The DUF7683 domain-containing protein from Bacteroidota poses a mixed chemical problem. At this site, strands and loops set acidic side chains and exposed backbone beside aromatic and aliphatic groups. A binder has to cover the greasy parts without stranding polar groups that would otherwise bond to water.

The target sequence: METEVQRLISWFDKETDSLISEYNIEVLISLDELKTIFDPYPDDPLMYMVYDISPEIGVSLNKYFPFSFDFEKYSYQLDCFTAGT

The starting binder, a 124-residue nanobody: QVQLQESGGGLVQAGGSLRLSCAASGRTFSLYNMGWFRQAPGKEREFVAAISSSGDSTYDADSVKGRFAISRDNAKNTVYLQMNSLKPEDTAVYYCAASRLEISGFIGGIANYWGQGTQVTVSS

In silico complex, binder last:
């Protein structure tokens, strides 16, 4: 059974580990498309876990939507949360 | 690269106490609900306790209510499970987890991060 989630890119300052911002991508790319890019863990078929975004993965994501990465300053991850009850 | 690391497990006699710790490395988890789950041999992983990201709310499984207490220290990026009045049926591998999902989904076992687990063994 799937839980309703909103998927997003979160990025963090590499020195302080503080959250800088988030970008909701739920309407921009499907779960099936994300699975082809991220190769999900075998025990996480619905991609509820967090996945790091490497520069290579960033290029693949940019095929679906524009996004300005700065991997020198920030670490990026695919994350999700549940939108309300 | 980001890891939840459990510690404090071990062998203890029934009626005894243990305190589990879970430290997050490489990431600040102040945005995340934190929790503990456990899995005994041959059983499904089950919810034990959770604490909201703010620390204002705690949740306990009925089987541990009154015996276990969860807490967090966001400055140290650490969550704790104080386990008192331990019973043989508490024997399990205990997993730390972190989730931005709503608490009901998290209690149901859906989380963004999982630790590797620490063994707790309670002898009679």

Numbering runs sequentially along each chain, not by an antibody scheme. Structures and outcomes are computed, not measured: each effect reflects how a structure prediction model scores the interface. Every trial alters the current lead, initially the starting nanobody.

## Trial 1: Tyr32 and Ile110

Q: What happens on swapping tyrosine 32 to leucine in CDR1 and isoleucine 110 to valine in CDR3?

A: The predicted effect is negative. Tyr32 hydrogen-bonds to target Gln77 and Asp79, while Ile110 rests against target Thr3 and Tyr48. The variant cannot be placed reliably, so the lost hydroxyl, the smaller side chains or both may be responsible.

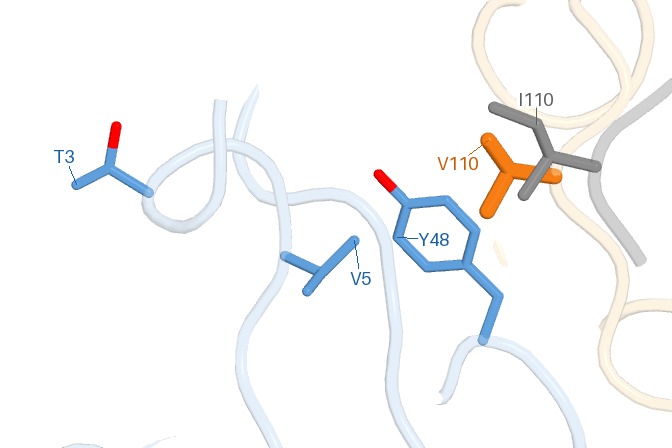
Isoleucine 110 to valine near target Thr3, Val5 and Tyr48, with the old side chain gray, the new one orange and target residues blue. Throughout, dashed lines are the polar contacts of just the one model drawn; only those that persist from model to model count as bonds in the text.

## Trial 2: Asn112 and Tyr113

Q: What about asparagine 112 to glycine with tyrosine 113 to leucine, both in CDR3?

A: The predicted effect is neutral, and the current lead stays. Side-chain hydrogen bonds to target Gln77, Asp79 and the backbone of Tyr48 and Cys80 disappear. Gly112 keeps the backbone bond to target Val50 and Leu113 still covers that residue, which may suffice here.

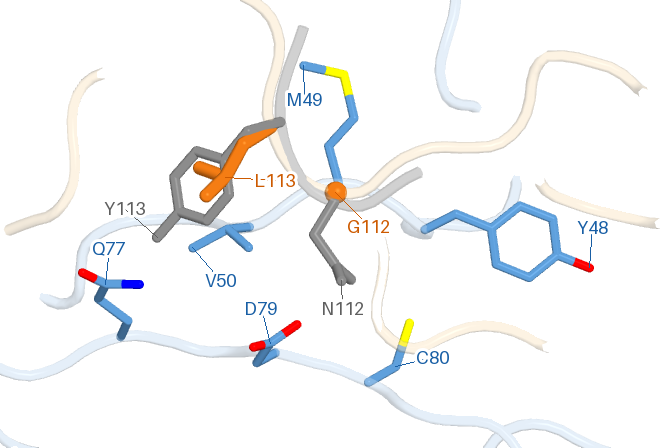
Asparagine 112 to glycine and tyrosine 113 to leucine, near target Tyr48, Val50 and Gln77.

## Trial 3: Glu102

Q: How does glutamate 102 to tyrosine fare in CDR3?

A: It scores about level with the current lead and is not kept. Both residues touch target Thr82 and bond to it through their own backbone. Tyrosine adds packing and a hydrogen bond at target Thr85, with no evident benefit.

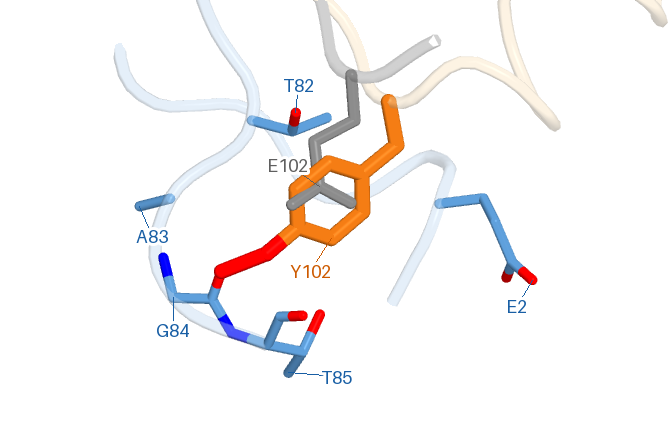
Glutamate 102 to tyrosine beside target Thr82 and Thr85.

## Trial 4: Thr28

Q: What does threonine 28 to aspartate do in CDR1?

A: The score hardly moves, so threonine stays. Its hydrogen bonds to target Asp17 vanish, plausibly through repulsion between acids, and binder Arg27 loses its salt bridge there. Those links appear dispensable.

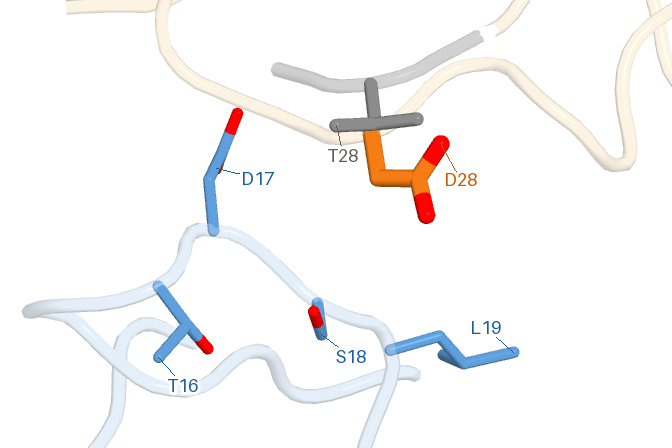
Threonine 28 to aspartate near target Asp17, Ser18 and Leu19.

## Trial 5: Glu102

Q: What follows a charge reversal, glutamate 102 to lysine?

A: This swap scores below the current lead. Glutamate lies against target Thr82, but the lysine variant has no dependable modelled position. Since tyrosine is tolerated, gaining a positive charge may matter more than losing the negative one.

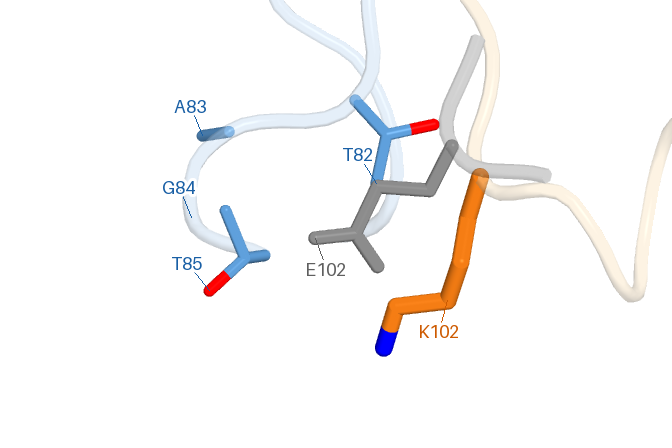
Glutamate 102 to lysine beside target Thr82 through Thr85.

## Trial 6: Leu101 and Ile110

Q: How do leucine 101 to isoleucine and isoleucine 110 to methionine fare in CDR3?

A: The predicted effect is large and positive, and both swaps enter the current lead. Leu101 touches target Phe81 and Thr82; Ile101 also reaches Val5, Tyr48 and Cys80, suggesting that its branching suits this hydrophobic patch. Met110 keeps the contacts with target Thr3 and Tyr48, and binder Glu102 gains a hydrogen bond to that threonine, although binder Arg27 loses its salt bridge. Neither swap can take sole credit.

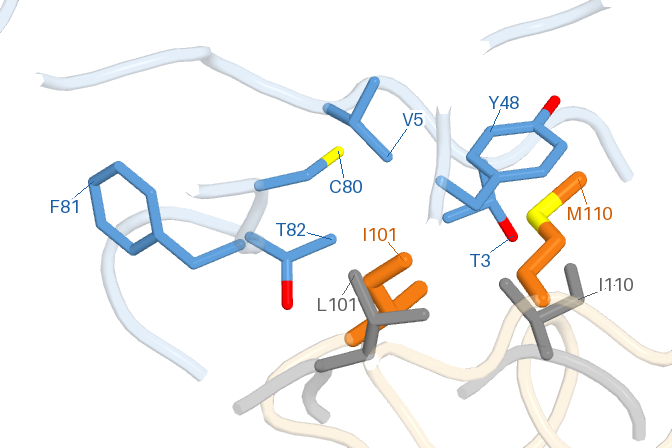
Leucine 101 to isoleucine and isoleucine 110 to methionine, among target Thr3, Val5, Tyr48 and Phe81.

## Trial 7: Tyr113

Q: What does tyrosine 113 to leucine do alone?

A: It scores below the current lead. Either side chain meets target Val50, but binder Ile101 loses target Phe81 and binder Glu102 loses its bond to target Thr3, even as Arg27 regains its salt bridge. The ring may help seat this version of CDR3, though leucine is tolerated in trial 2's different background.

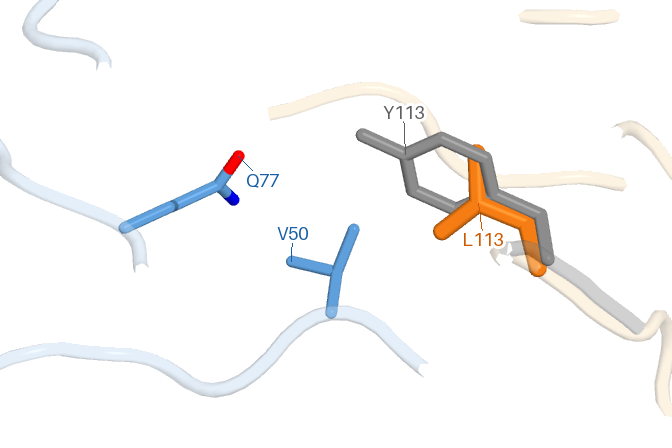
Tyrosine 113 to leucine beside target Val50 and Gln77.

## Trial 8: Arg27

Q: What comes of arginine 27 to aspartate in CDR1?

A: The variant scores above the current lead and replaces it. Arginine touches target Ser18 and bonds to the backbone of Asp17. Aspartate keeps the Ser18 contact and hydrogen-bonds to target Ser18 and the Leu19 backbone, so a short acceptor seems to suit this loop. Binder Gln1 and Thr28 also settle against target Phe12 and Leu19, respectively.

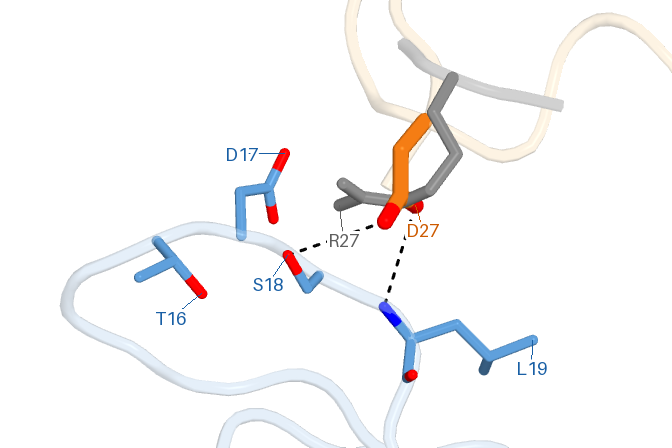
Arginine 27 to aspartate near target Asp17, Ser18 and Leu19.

## Trial 9: Thr28 and Glu102

Q: What if threonine 28 to leucine accompanies glutamate 102 to tyrosine?

A: The predicted effect is strongly negative. Leu28 adds target Phe12 to the existing Leu19 contact, but Tyr102 trades target Thr3 for Glu2, giving up a hydrogen bond. Binder Asp27 and Met110 also lose packing. Glutamate's bond to Thr3, absent in trial 3, may now matter, but either swap could be at fault.

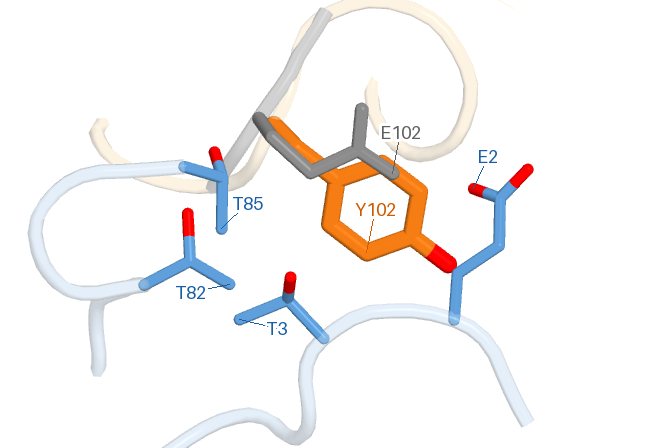
Glutamate 102 to tyrosine near target Glu2, Thr3 and Thr82.

## Trial 10: Ile101 and Gly105

Q: How does CDR3 take isoleucine 101 to valine with glycine 105 to proline?

A: The pair scores far below the current lead. Ile101 contacts target Val5, Tyr48, Cys80 and Phe81, while Gly105 only grazes target Thr3. No trustworthy arrangement emerges for the variant. Valine may underfill the patch, or proline may distort the loop.

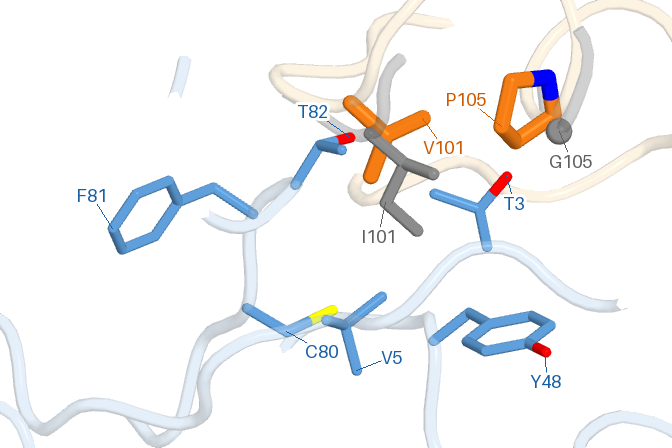
Isoleucine 101 to valine and glycine 105 to proline, near target Thr3, Val5, Tyr48 and Phe81.

## Trial 11: Ile101

Q: What about isoleucine 101 to serine?

A: A large negative effect is predicted. Serine touches target Phe81 and Thr82 and bonds to the latter's backbone, but no longer reaches Val5, Tyr48 or Cys80. Binder Arg100 and Glu102 each lose a hydrogen bond. A small polar group apparently cannot replace hydrophobic bulk here.

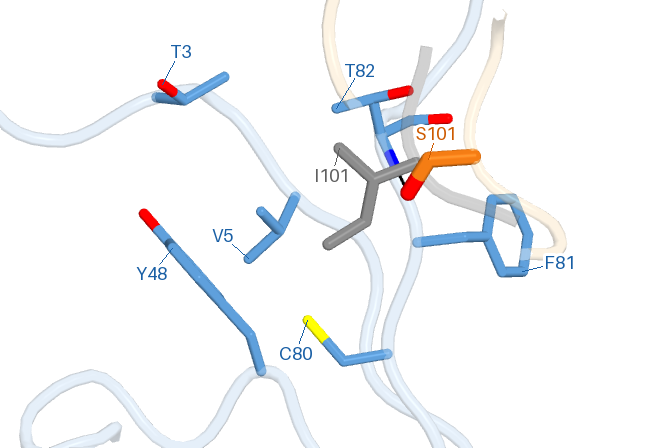
Isoleucine 101 to serine among target Val5, Tyr48, Phe81 and Thr82.

## Trial 12: Asp27

Q: What is the effect of aspartate 27 to tyrosine?

A: It scores far below the current lead. The ring lies against target Phe12 and Leu19, but the hydrogen bonds to Ser18 and the Leu19 backbone go, as does binder Thr28's packing. Polar pairing seems worth more here than added surface.

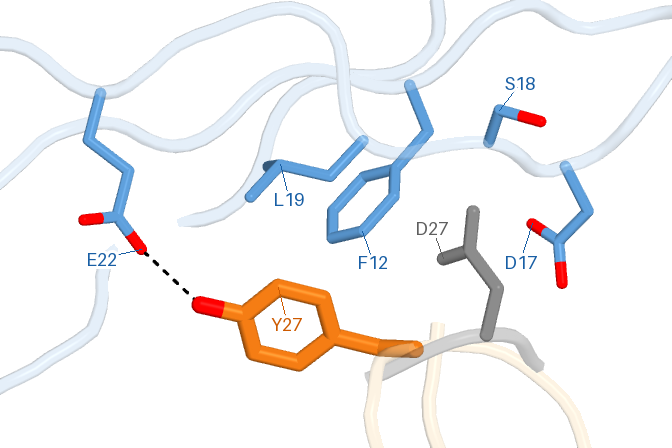
Aspartate 27 to tyrosine near target Phe12, Ser18 and Leu19.

## Trial 13: Thr28 and Glu102

Q: How does threonine 28 to methionine combine with glutamate 102 to tyrosine?

A: The predicted effect is large and negative. Met28 reaches target Phe12 as well as Leu19. Tyr102 still touches target Thr3 and Thr82, but hydrogen-bonds to Glu2 in place of Thr3. As in trial 9, the lost bond and the bulkier residue 28 cannot be separated as causes.

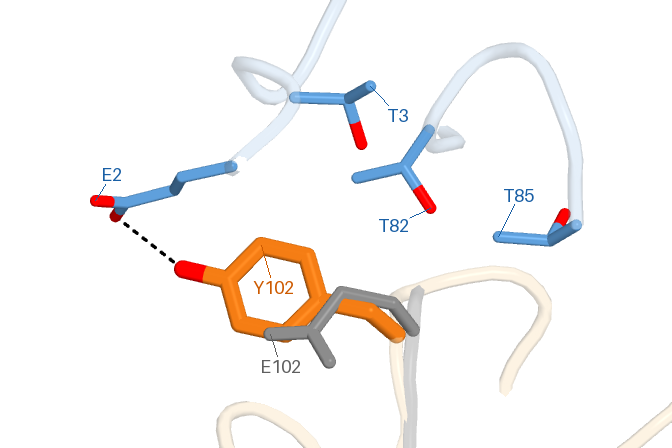
Glutamate 102 to tyrosine beside target Glu2, Thr3 and Thr82.

## Trial 14: Met110

Q: What happens with methionine 110 to isoleucine, restoring the starting residue?

A: The reversion scores below the current lead. Isoleucine keeps target Thr3 and Tyr48 and adds Met1, while binder Glu102 loses its packing against Thr3. This isolates a contribution from methionine, whose flexible, unbranched chain may accommodate its neighbors better.

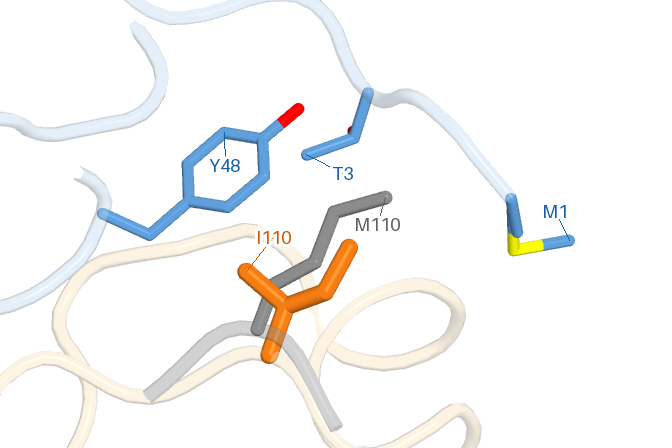
Methionine 110 to isoleucine near target Met1, Thr3 and Tyr48.

## Trial 15: Ser99

Q: What does serine 99 to alanine do in CDR3?

A: Its predicted effect is positive, and alanine joins the current lead. Neither residue makes lasting contact with the target. Binder Asn112 gains target Phe81, while binder Ile101 loses target Val5 and Tyr48. These contacts do not explain the gain; a shift in loop shape is one possibility.

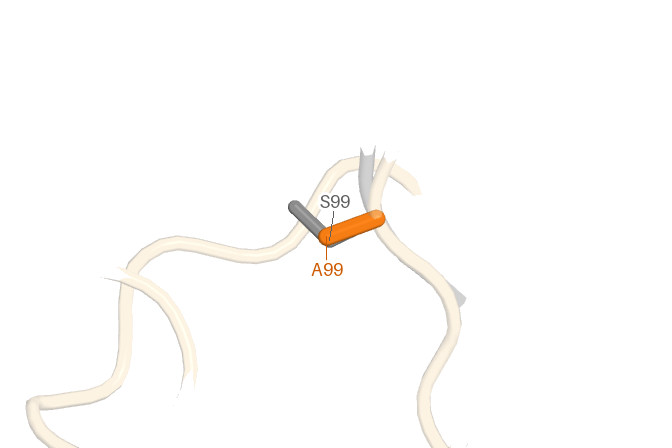
Serine 99 to alanine, with no target residue close enough to draw.

## Trial 16: Asp27

Q: How does aspartate 27 to asparagine compare?

A: Asparagine scores below the current lead. Aspartate hydrogen-bonds to target Ser18, whereas the amide only brushes Ser18 and Leu19. With size nearly unchanged, the charged carboxylate looks like the useful feature.

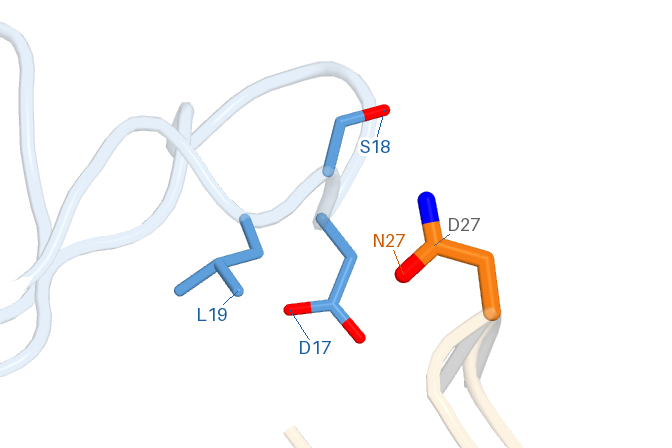
Aspartate 27 to asparagine beside target Asp17, Ser18 and Leu19.

## Trial 17: Asn112

Q: What follows from asparagine 112 to phenylalanine?

A: The predicted effect is strongly negative. Asn112 bonds to the target backbone at Tyr48, Val50 and Cys80, and the variant's placement is uncertain. Because glycine is tolerated in trial 2, crowding by the ring is a likelier cause than lost side-chain bonds alone.

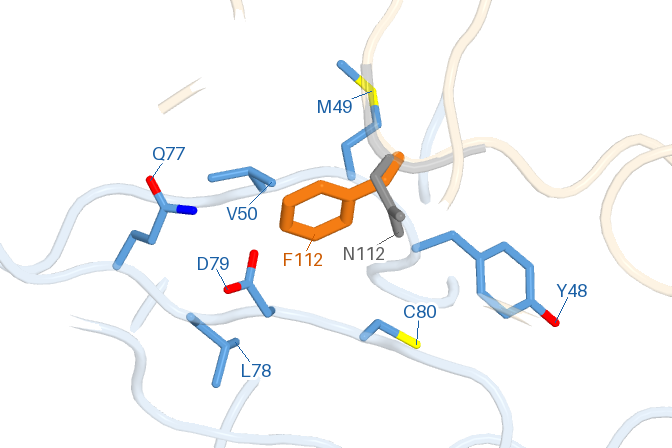
Asparagine 112 to phenylalanine, laid onto the earlier design's pose near target Tyr48, Val50 and Cys80.

## Trial 18: Arg100

Q: What about arginine 100 to leucine in CDR3?

A: Leucine scores far below the current lead. Arg100 forms a salt bridge with target Glu22, lies against Phe81 and pairs backbones with Thr82. The variant yields no reliable complex, plausibly because leucine has neither arginine's charge nor its reach.

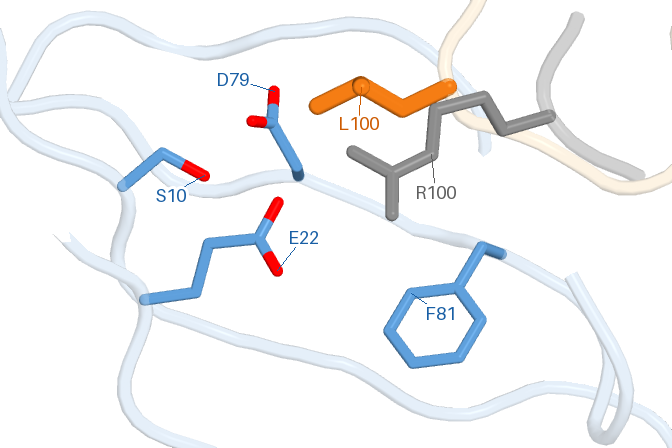
Arginine 100 to leucine near target Glu22, Asp79 and Phe81.

## What this target wants

The best design comes from trial 15 and scores far above the start. It carries arginine 27 to aspartate, serine 99 to alanine, leucine 101 to isoleucine and isoleucine 110 to methionine, and its interface is predicted with confidence.

Its sequence: QVQLQESGGGLVQAGGSLRLSCAASGDTFSLYNMGWFRQAPGKEREFVAAISSSGDSTYDADSVKGRFAISRDNAKNTVYLQMNSLKPEDTAVYYCAAARIEISGFIGGMANYWGQGTQVTVSS

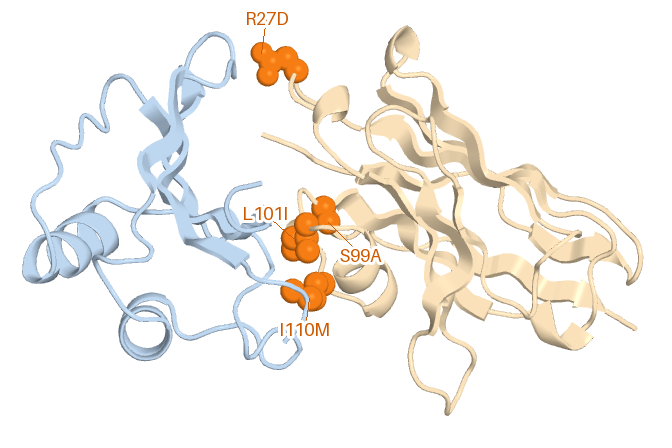
The final complex, with the target pale blue, the binder pale orange and side chains that differ from the start as orange spheres.

The predictions favor an interface carried mainly by CDR3. It needs a long cation at 100 for target Glu22, hydrophobic isoleucine at 101 against target Phe81, and flexible methionine at 110 over target Thr3 and Tyr48. Around these, Glu102 bonds to target Thr3, compact Asn112 meets the target backbone, aromatic Tyr113 covers target Val50, and Ala99 seems to help indirectly. In CDR1, the preference is a short carboxylate at 27 for target Ser18, with Thr28 beside target Leu19.

The predictions argue against bulky rings at binder positions 27 and 112, a neutral amide at 27, leucine at 100, a small polar residue at 101, lysine at 102, and a larger hydrophobe at 28 paired with Tyr102. Extra greasy contact is no clear gain here when it comes at the cost of well-placed polar bonds.